Side-chain substitutions in a minibinder against an Acinetobacter lipoprotein

Target, a lipoprotein from Acinetobacter: MKKLIFAGLCLSLSTLACAGAKESLVGKRLVLDLPDTECAGLSFAKNGKDAAMYAEMGQCQDPLPLRVKWLDDKTFILIEKVRTNNISPPRSYLYKVQSVNQHYVKLTQIWTGWGDSKDDTLGYYFK

Starting minibinder: GVTIEVEGIDDPEAREAAEAAERFVNRSGQLRETIDRAVALLEHQIRRRKGYSSDEFVVVVTPN

In silico complex, binder last:
């Protein structure tokens, strides 16, 4: 009986120690919540430093390798590791985690280009 | 919608990849993030083909 109380207390502590946004994404695969979408999305390596970007092409093969830099718990930059063109420097993609739970993530891509434009918020399912 | 084309090379596989990217982007409502992702992935995959260098082609996105 006393050991069951310890088990219950441990479970309560686990639920009270909410995972941060970074911890929730590390090691995960995200797929865009869009119609007929199986591939397009992101993946985050367990090492917290590598990521990849996927599109709905090539049947989820050959994703774009990225490195990830976490600025704080909810803010990260993805940076291309492989040259994809000869015109511009490596692309970077600035994201903020808008919300995250066990099944769904909302990410806002911050506009970093010229002129005024809106940030885009898209939802993702964990795969 | 948009049209996505690869200019500078005449490669059926590159054309097919551009058409797939175009279909996805148009299906998604031409959201900026899906366009950016499609362009980056298309460029990455075409560059991996034998014989192509980064200055041999350009991916062009045009409204239609």
């Amino acid at each position: 009986m006393k050991k069951l109380i310890f088990a219950g207390l441990c479970l309560s502590l686990s639920t009270l120690a909410c995972a941060g946004a970074k911890e929730s994404l590390v090691g995960k695969r995200l797929v865009l919540d869009l119609p007929d979408t199986e591939c397009a999305g992101l993946s985050f390596a367990k090492n917290g430093k590598d990521a990849a970007m996927y599109a709905e092409m090539g049947q989820c093969q050959d994703p774009l390798p990225l490195r990830v830099k976490w600025l704080d718990d909810k803010t990260f930059i993805l940076i291309e590791k492989v040259r994809t063109n000869n015109i511009s420097p490596p692309r970077s993609y600035l994201y903020k985690v808008q919300s995250v739970n066990q099944h769904y993530v909302k990410l806002t891509q911050i506009w970093t280009g010229w002129g005024d434009s809106k940030d885009d918020t898209l939802g993702y399912y964990f795969k | 919608g948009v049209t996505i084309e690869v200019e500078g090379i005449d490669d059926p596989e590159a054309r097919e990849a551009a058409e797939a990217a175009e279909r996805f982007v148009n299906r998604s409502g031409q959201l900026r993030e899906t366009i950016d992702r499609a362009v980056a992935l298309l460029e990455h995959q075409i560059r991996r083909r034998k014989g192509y260098s980064s200055d041999e082609f350009v991916v062009v996105v045009t409204p239609n």

All structures and binding outcomes described here come from computation, and none has been measured.

1. The first step changes Phe24 to Asp in the binder's first helix, where the phenyl ring rests against target Ala40 and Glu56. The substitution is predicted to weaken binding severely, and the starting design remains the incumbent. The variant cannot be placed reliably on the target. Losing a broad ring while bringing a negative charge near Glu56 is the likely cause.

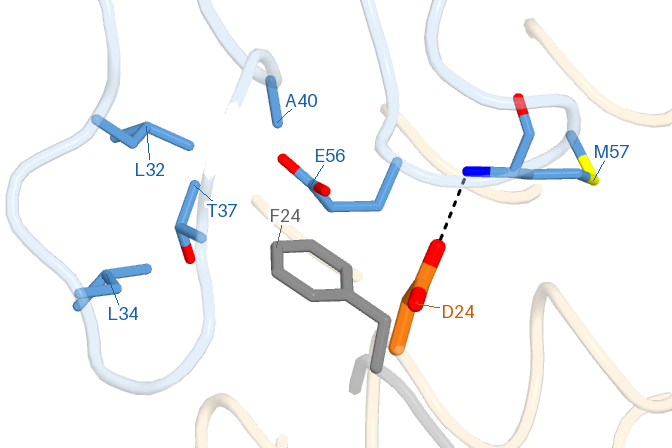
Binder Phe24 to Asp, with the old side chain in gray, the new one in orange, and target residues including Ala40 and Glu56 in blue. The close-ups each come from a single predicted structure, whose polar contacts are dashed; the description keeps to bonds found in a majority of the models.

2. Two binder substitutions come together, Leu31 to Pro in the loop between the helices and Arg37 to Met in the second helix. The leucine touches target Leu34, while the arginine lies along Gly41, Met53, Tyr54 and Ala55 and hydrogen-bonds to Tyr124. The modelled interface improves, and this design becomes the incumbent. Pro31 meets target Leu122, and Met37 sits against target Leu32, Gly41 and Met53. Binder Asp36 also gains contacts with target Tyr93 and Gln109. Methionine plausibly suits this largely nonpolar patch better than a charge does, though either substitution could be responsible.

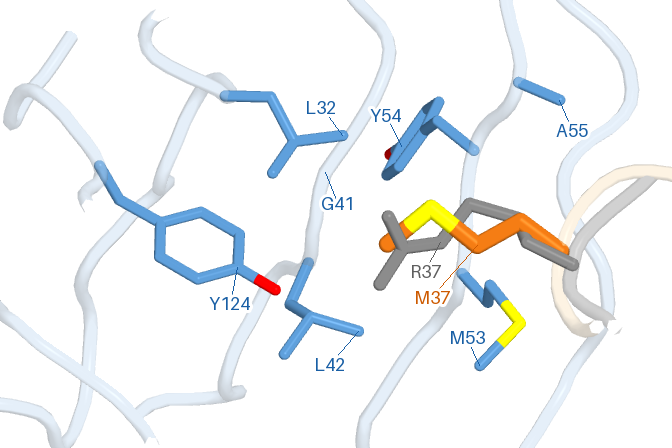
Binder Arg37 to Met among target Leu32, Gly41, Met53 and Tyr124.

3. In the binder's second helix, this step changes Ala38 to Gly and Leu41 to Phe. The alanine only grazes target Met57, whereas the leucine nestles among Met53, Ala55, Met57, Pro63 and Leu64. Predicted binding weakens sharply, so neither is kept. Phe41 retains those neighbours and adds Tyr54, but binder His44 loses its hydrogen bond to the backbone of target Pro63. The ring may be too bulky, or glycine may loosen the helix.

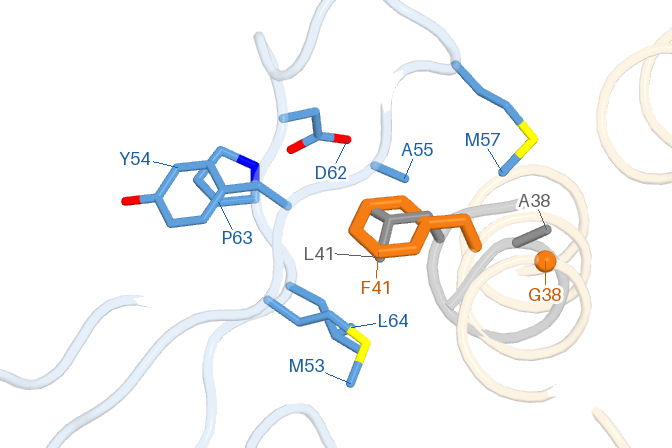
Binder Leu41 to Phe and Ala38 to Gly beside target Met53, Met57, Pro63 and Leu64.

4. Glu33 to Lys reverses a charge near the start of the binder's second helix. The glutamate hydrogen-bonds to target Tyr95 and Tyr124, touches Leu122, and bonds through its backbone to Asp120. The modelled interface deteriorates greatly, and the incumbent stands. The binder shifts, with Lys33 bonding to the backbone of target Ser92 and lying against Gln109 and Trp111. Lysine's side chain cannot accept hydrogen bonds from the tyrosines, and its long, charged arm probably favors a different site.

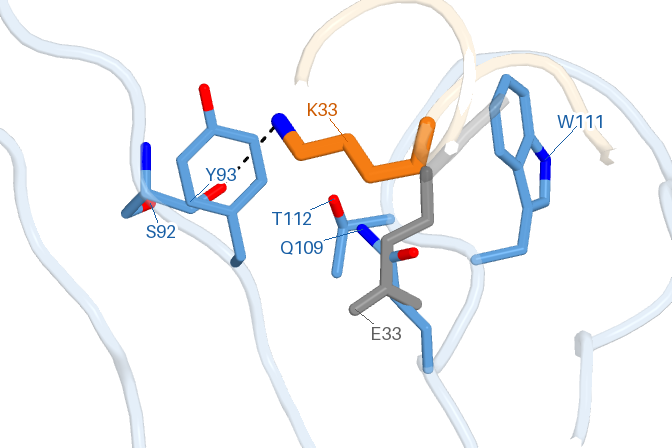
Binder Glu33 to Lys near target Ser92, Gln109 and Trp111, with the old binder overlaid on the new pose.

5. At the same binder position, Glu33 to Tyr puts an aromatic ring in place of the carboxylate that bonds to target Tyr95 and Tyr124. This is predicted to weaken binding and is not carried forward. Tyr33 makes only glancing contact with target Tyr95 and Gln109, while binder Met37 and Leu41 lose part of their packing. A large ring here may keep the helix from seating fully.

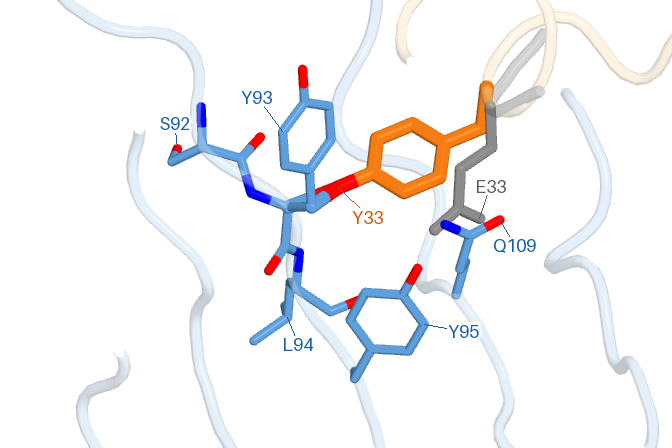
Binder Glu33 to Tyr near target Tyr95 and Gln109, with the old binder overlaid on the new pose.

6. Asp36 to Glu lengthens an acidic side chain in the binder's second helix. The aspartate leans on target Tyr93 and hydrogen-bonds to Gln109. With the extra methylene the modelled interface deteriorates, so aspartate stays. Glu36 keeps the bond to Gln109 but leaves Tyr93, and binder Leu41 parts from target Met57. Since the charge is unchanged, reach seems to be what matters.

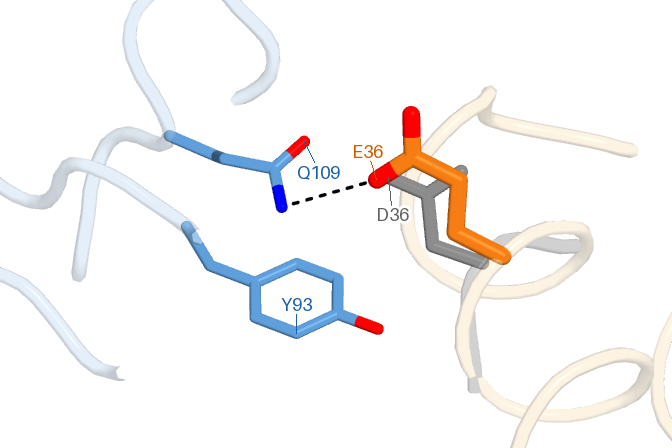
Binder Asp36 to Glu beside target Tyr93 and Gln109.

7. The binder substitution Glu33 to Pro removes both the backbone amide hydrogen and the side chain that engages target Tyr95, Leu122 and Tyr124. Binding is predicted to weaken, and the incumbent is retained. The binder adopts a different pose, with Pro33 against target Gln109, Trp111, Asp119 and Asp120, while binder Phe24 leaves target Ala40 and Ala55. In this sequence context, the new packing apparently fails to repay the lost contacts.

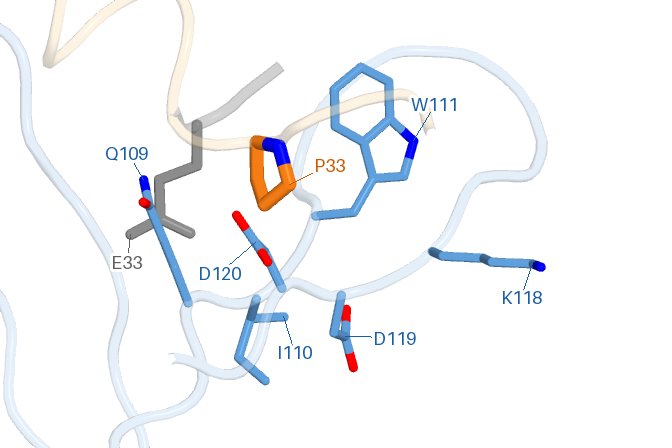
Binder Glu33 to Pro near target Gln109, Trp111 and Asp120, with the old binder overlaid on the new pose.

8. Each binder helix receives an acid, through Ala20 to Asp and Val39 to Asp. The alanine just brushes target Glu56 and Met57, and the valine scarcely reaches Arg91. Predicted binding is essentially unchanged, and the pair is not adopted. Asp20 rests on target Met57, and Asp39 forms a salt bridge with Arg91. The new ion pair may only offset the cost of taking water away from the added charges.

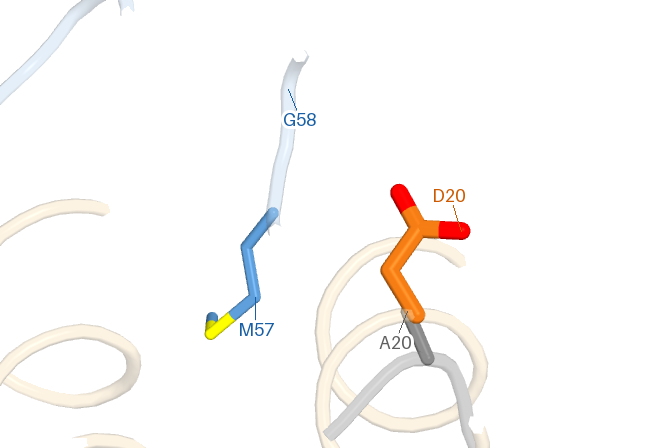
Binder Ala20 to Asp beside target Met57 and Gly58.

9. This step combines Asp36 to Lys with Arg48 to Pro in the binder's second helix. The aspartate engages target Tyr93 and Gln109, and the arginine forms a salt bridge with Asp62. The modelled interface deteriorates, leaving the incumbent in place. In a shifted pose, Lys36 lies along target Arg91 and Tyr93 and bonds to the Ser92 backbone, while Pro48 finds no lasting partner. The lost salt bridge, a proline in a helix and a positive charge beside Arg91 could each contribute.

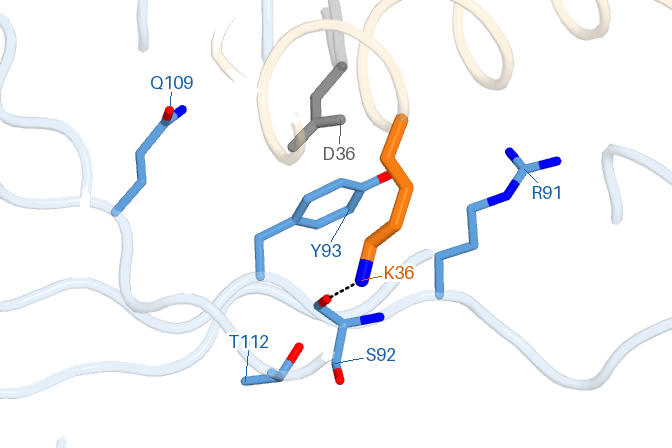
Binder Asp36 to Lys among target Arg91, Ser92, Tyr93 and Gln109.

10. Arg27 to Lys in the binder's first helix accompanies Met37 to Phe in the second. The arginine skims target Pro35, Asp36 and Glu56, and the methionine contacts target Leu32, Gly41 and Met53. Together they leave predicted binding about level, and the incumbent continues. Lys27 touches target Asp36, while Phe37 keeps methionine's partners and adds target Leu42. The patch seems to accommodate either hydrophobic side chain.

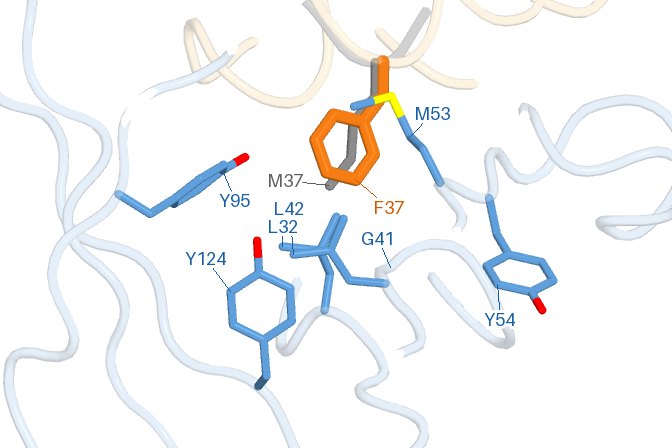
Binder Met37 to Phe among target Leu32, Gly41, Leu42 and Met53.

11. Adjacent residues of the binder's second helix change, Glu33 to Val and Thr34 to Val. The glutamate holds its hydrogen bonds to target Tyr95 and Tyr124, while the threonine lies at the fringe of target Leu32, Leu34 and Leu122. The pair is predicted to strengthen binding and gives a new incumbent. Val33 gives up the tyrosine bonds but fits against target Gln109, Asp120 and Leu122, preserving the backbone bond to Asp120. Val34 remains in marginal contact, and binder Met37 now reaches target Leu42. Compact nonpolar groups may let the helix settle more closely, although the two contributions cannot be separated.

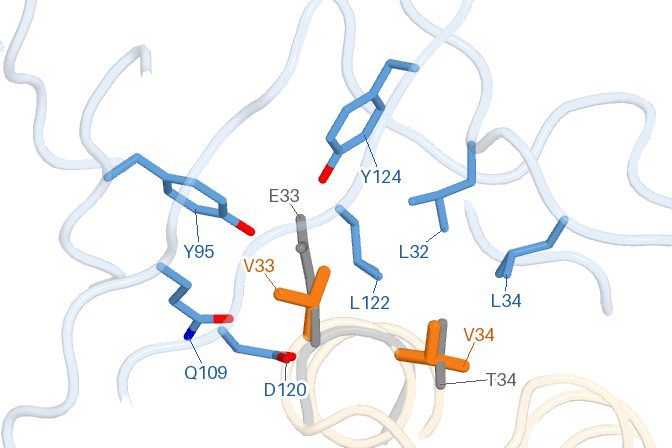
Binder Glu33 to Val and Thr34 to Val near target Tyr95, Gln109, Asp120 and Leu122.

12. The binder next takes Phe24 to Tyr and Val33 to Pro. The phenylalanine contacts target Ala40, Ala55 and Glu56, and the valine contacts Gln109, Asp120 and Leu122. The modelled interface is about as good as before, and neither substitution is retained. Tyr24 hydrogen-bonds to target Thr37 but leaves the alanines. Pro33 keeps valine's packing partners, though binder Arg32 loses hydrogen bonds. Gains and losses may cancel, and the contrast with step 7 suggests that proline's effect depends on the surrounding sequence.

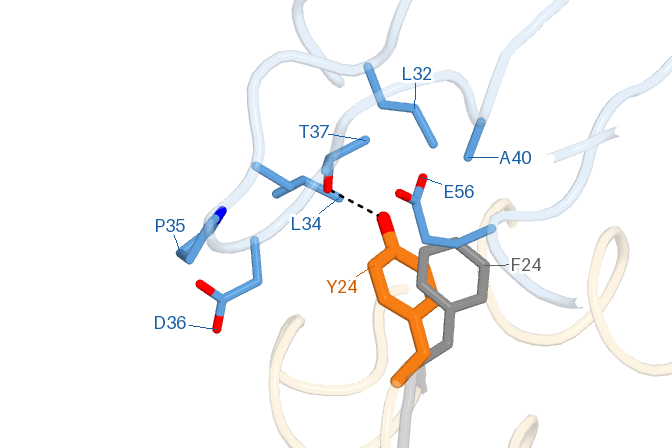
Binder Phe24 to Tyr beside target Thr37, Ala40 and Glu56.

13. Ala21 to Pro in the binder's first helix is paired with Arg32 to Lys at the start of the second. The alanine touches target Met57, and the arginine lies on Trp111 while hydrogen-bonding to Ser117 and the Lys118 backbone. A large weakening of binding is predicted, and both are discarded. Pro21 still touches Met57, and Lys32 packs against Trp111 and Asp120, but the bonds to Ser117 and Lys118 disappear. Lysine may be a poor substitute for the guanidinium group. However, step 12 loses those bonds with little net effect, so helix distortion by proline is also a plausible cause.

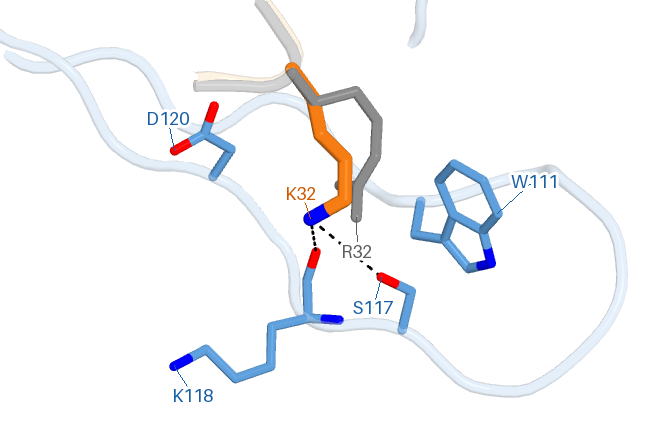
Binder Arg32 to Lys among target Trp111, Ser117, Lys118 and Asp120.

14. Phe24 to Trp enlarges the binder ring that covers target Ala40, Ala55 and Glu56. The modelled interface improves, making this variant the incumbent. Trp24 keeps those partners, extends to Met57 and hydrogen-bonds to Thr37, while binder Ser28 comes against target Leu34. The indole appears to unite phenylalanine's packing with the polar contact seen for tyrosine, and here the gain belongs to a single substitution.

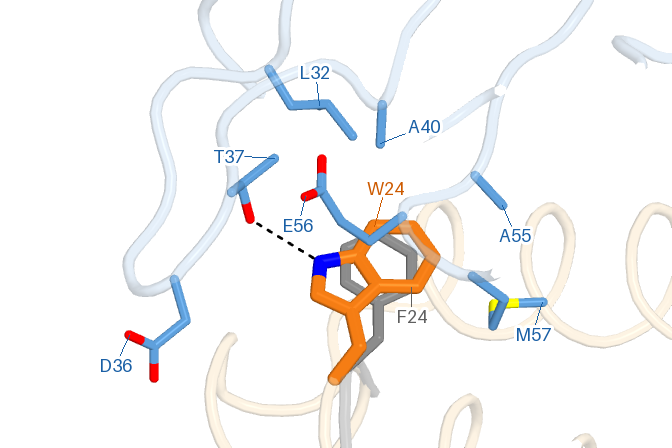
Binder Phe24 to Trp among target Thr37, Ala40, Ala55, Glu56 and Met57.

15. Arg27 to Asn shortens and neutralizes a side chain of the binder's first helix that rests on target Asp36. Little change in binding is predicted, and arginine is kept. Asn27 maintains the contact and adds a hydrogen bond to the same aspartate. That bond probably gains little over those both groups could make with water.

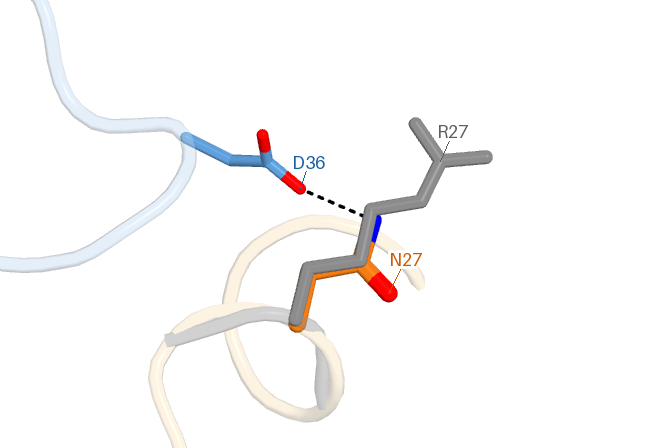
Binder Arg27 to Asn beside target Asp36.

16. Ser28 to Ala removes a hydroxyl from the binder's first helix, where the serine touches target Leu34. Predicted binding holds roughly steady, and the incumbent is unchanged. Ala28 meets the same leucine, which suggests that this contact has no need of the hydroxyl.

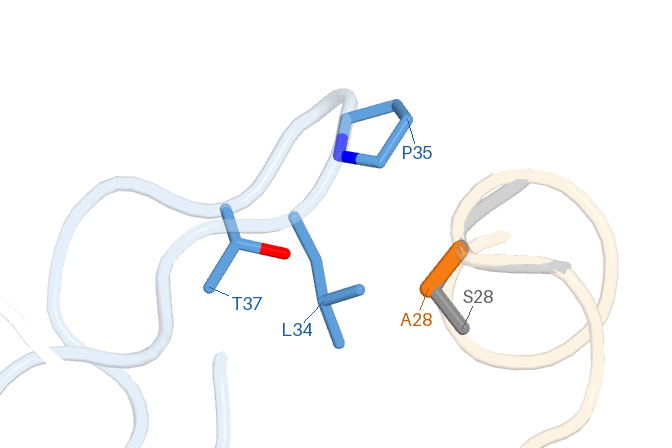
Binder Ser28 to Ala near target Leu34, Pro35 and Thr37.

The best design is the incumbent from step 14, which is predicted to bind far more strongly than the start. It carries Phe24 to Trp, Leu31 to Pro, Glu33 to Val, Thr34 to Val and Arg37 to Met.

Final sequence: GVTIEVEGIDDPEAREAAEAAERWVNRSGQPRVVIDMAVALLEHQIRRRKGYSSDEFVVVVTPN

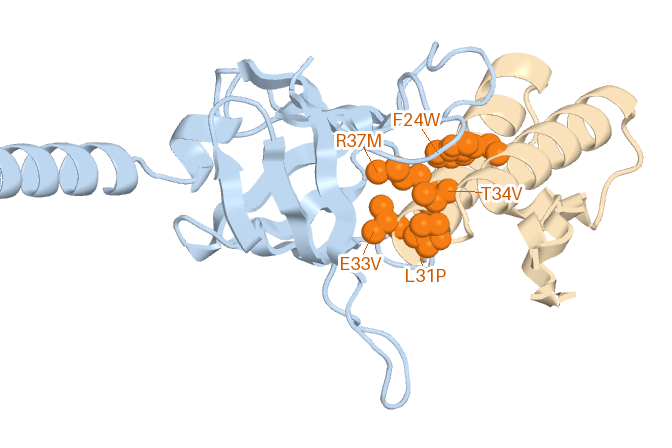
The final complex, with the target in pale blue, the binder in pale orange, and side chains that differ from the start as orange spheres.

Against this target, the predictions favor a well-fitted nonpolar centre with polar contacts around it. Binder position 24 calls for an aromatic ring, preferably tryptophan, which spans target Ala40 and Ala55 to Met57 while bonding to Thr37. Position 37 suits methionine or phenylalanine against target Leu32, Leu42 and Met53, with leucine at binder position 41 continuing the packing toward target Pro63 and Leu64. Binder Pro31, Val33 and Val34 are favored near target Leu122, though each is supported only as part of a pair. The polar contacts to preserve run from binder Arg32 to target Ser117 and Lys118, from the short binder Asp36 to target Gln109, and from binder His44 and Arg48 to target Asp62 and its neighbouring backbone.

The predictions disfavor aspartate at binder position 24, lysine or tyrosine at 33, and longer side chains at 36. Paired substitutions also counsel caution with extra bulk at 41, glycine at 38, lysine at 32, and proline at helical positions 21 and 48. Positions 27 and 28 tolerate the substitutions tried, and an added hydrogen bond or salt bridge does not by itself ensure stronger predicted binding.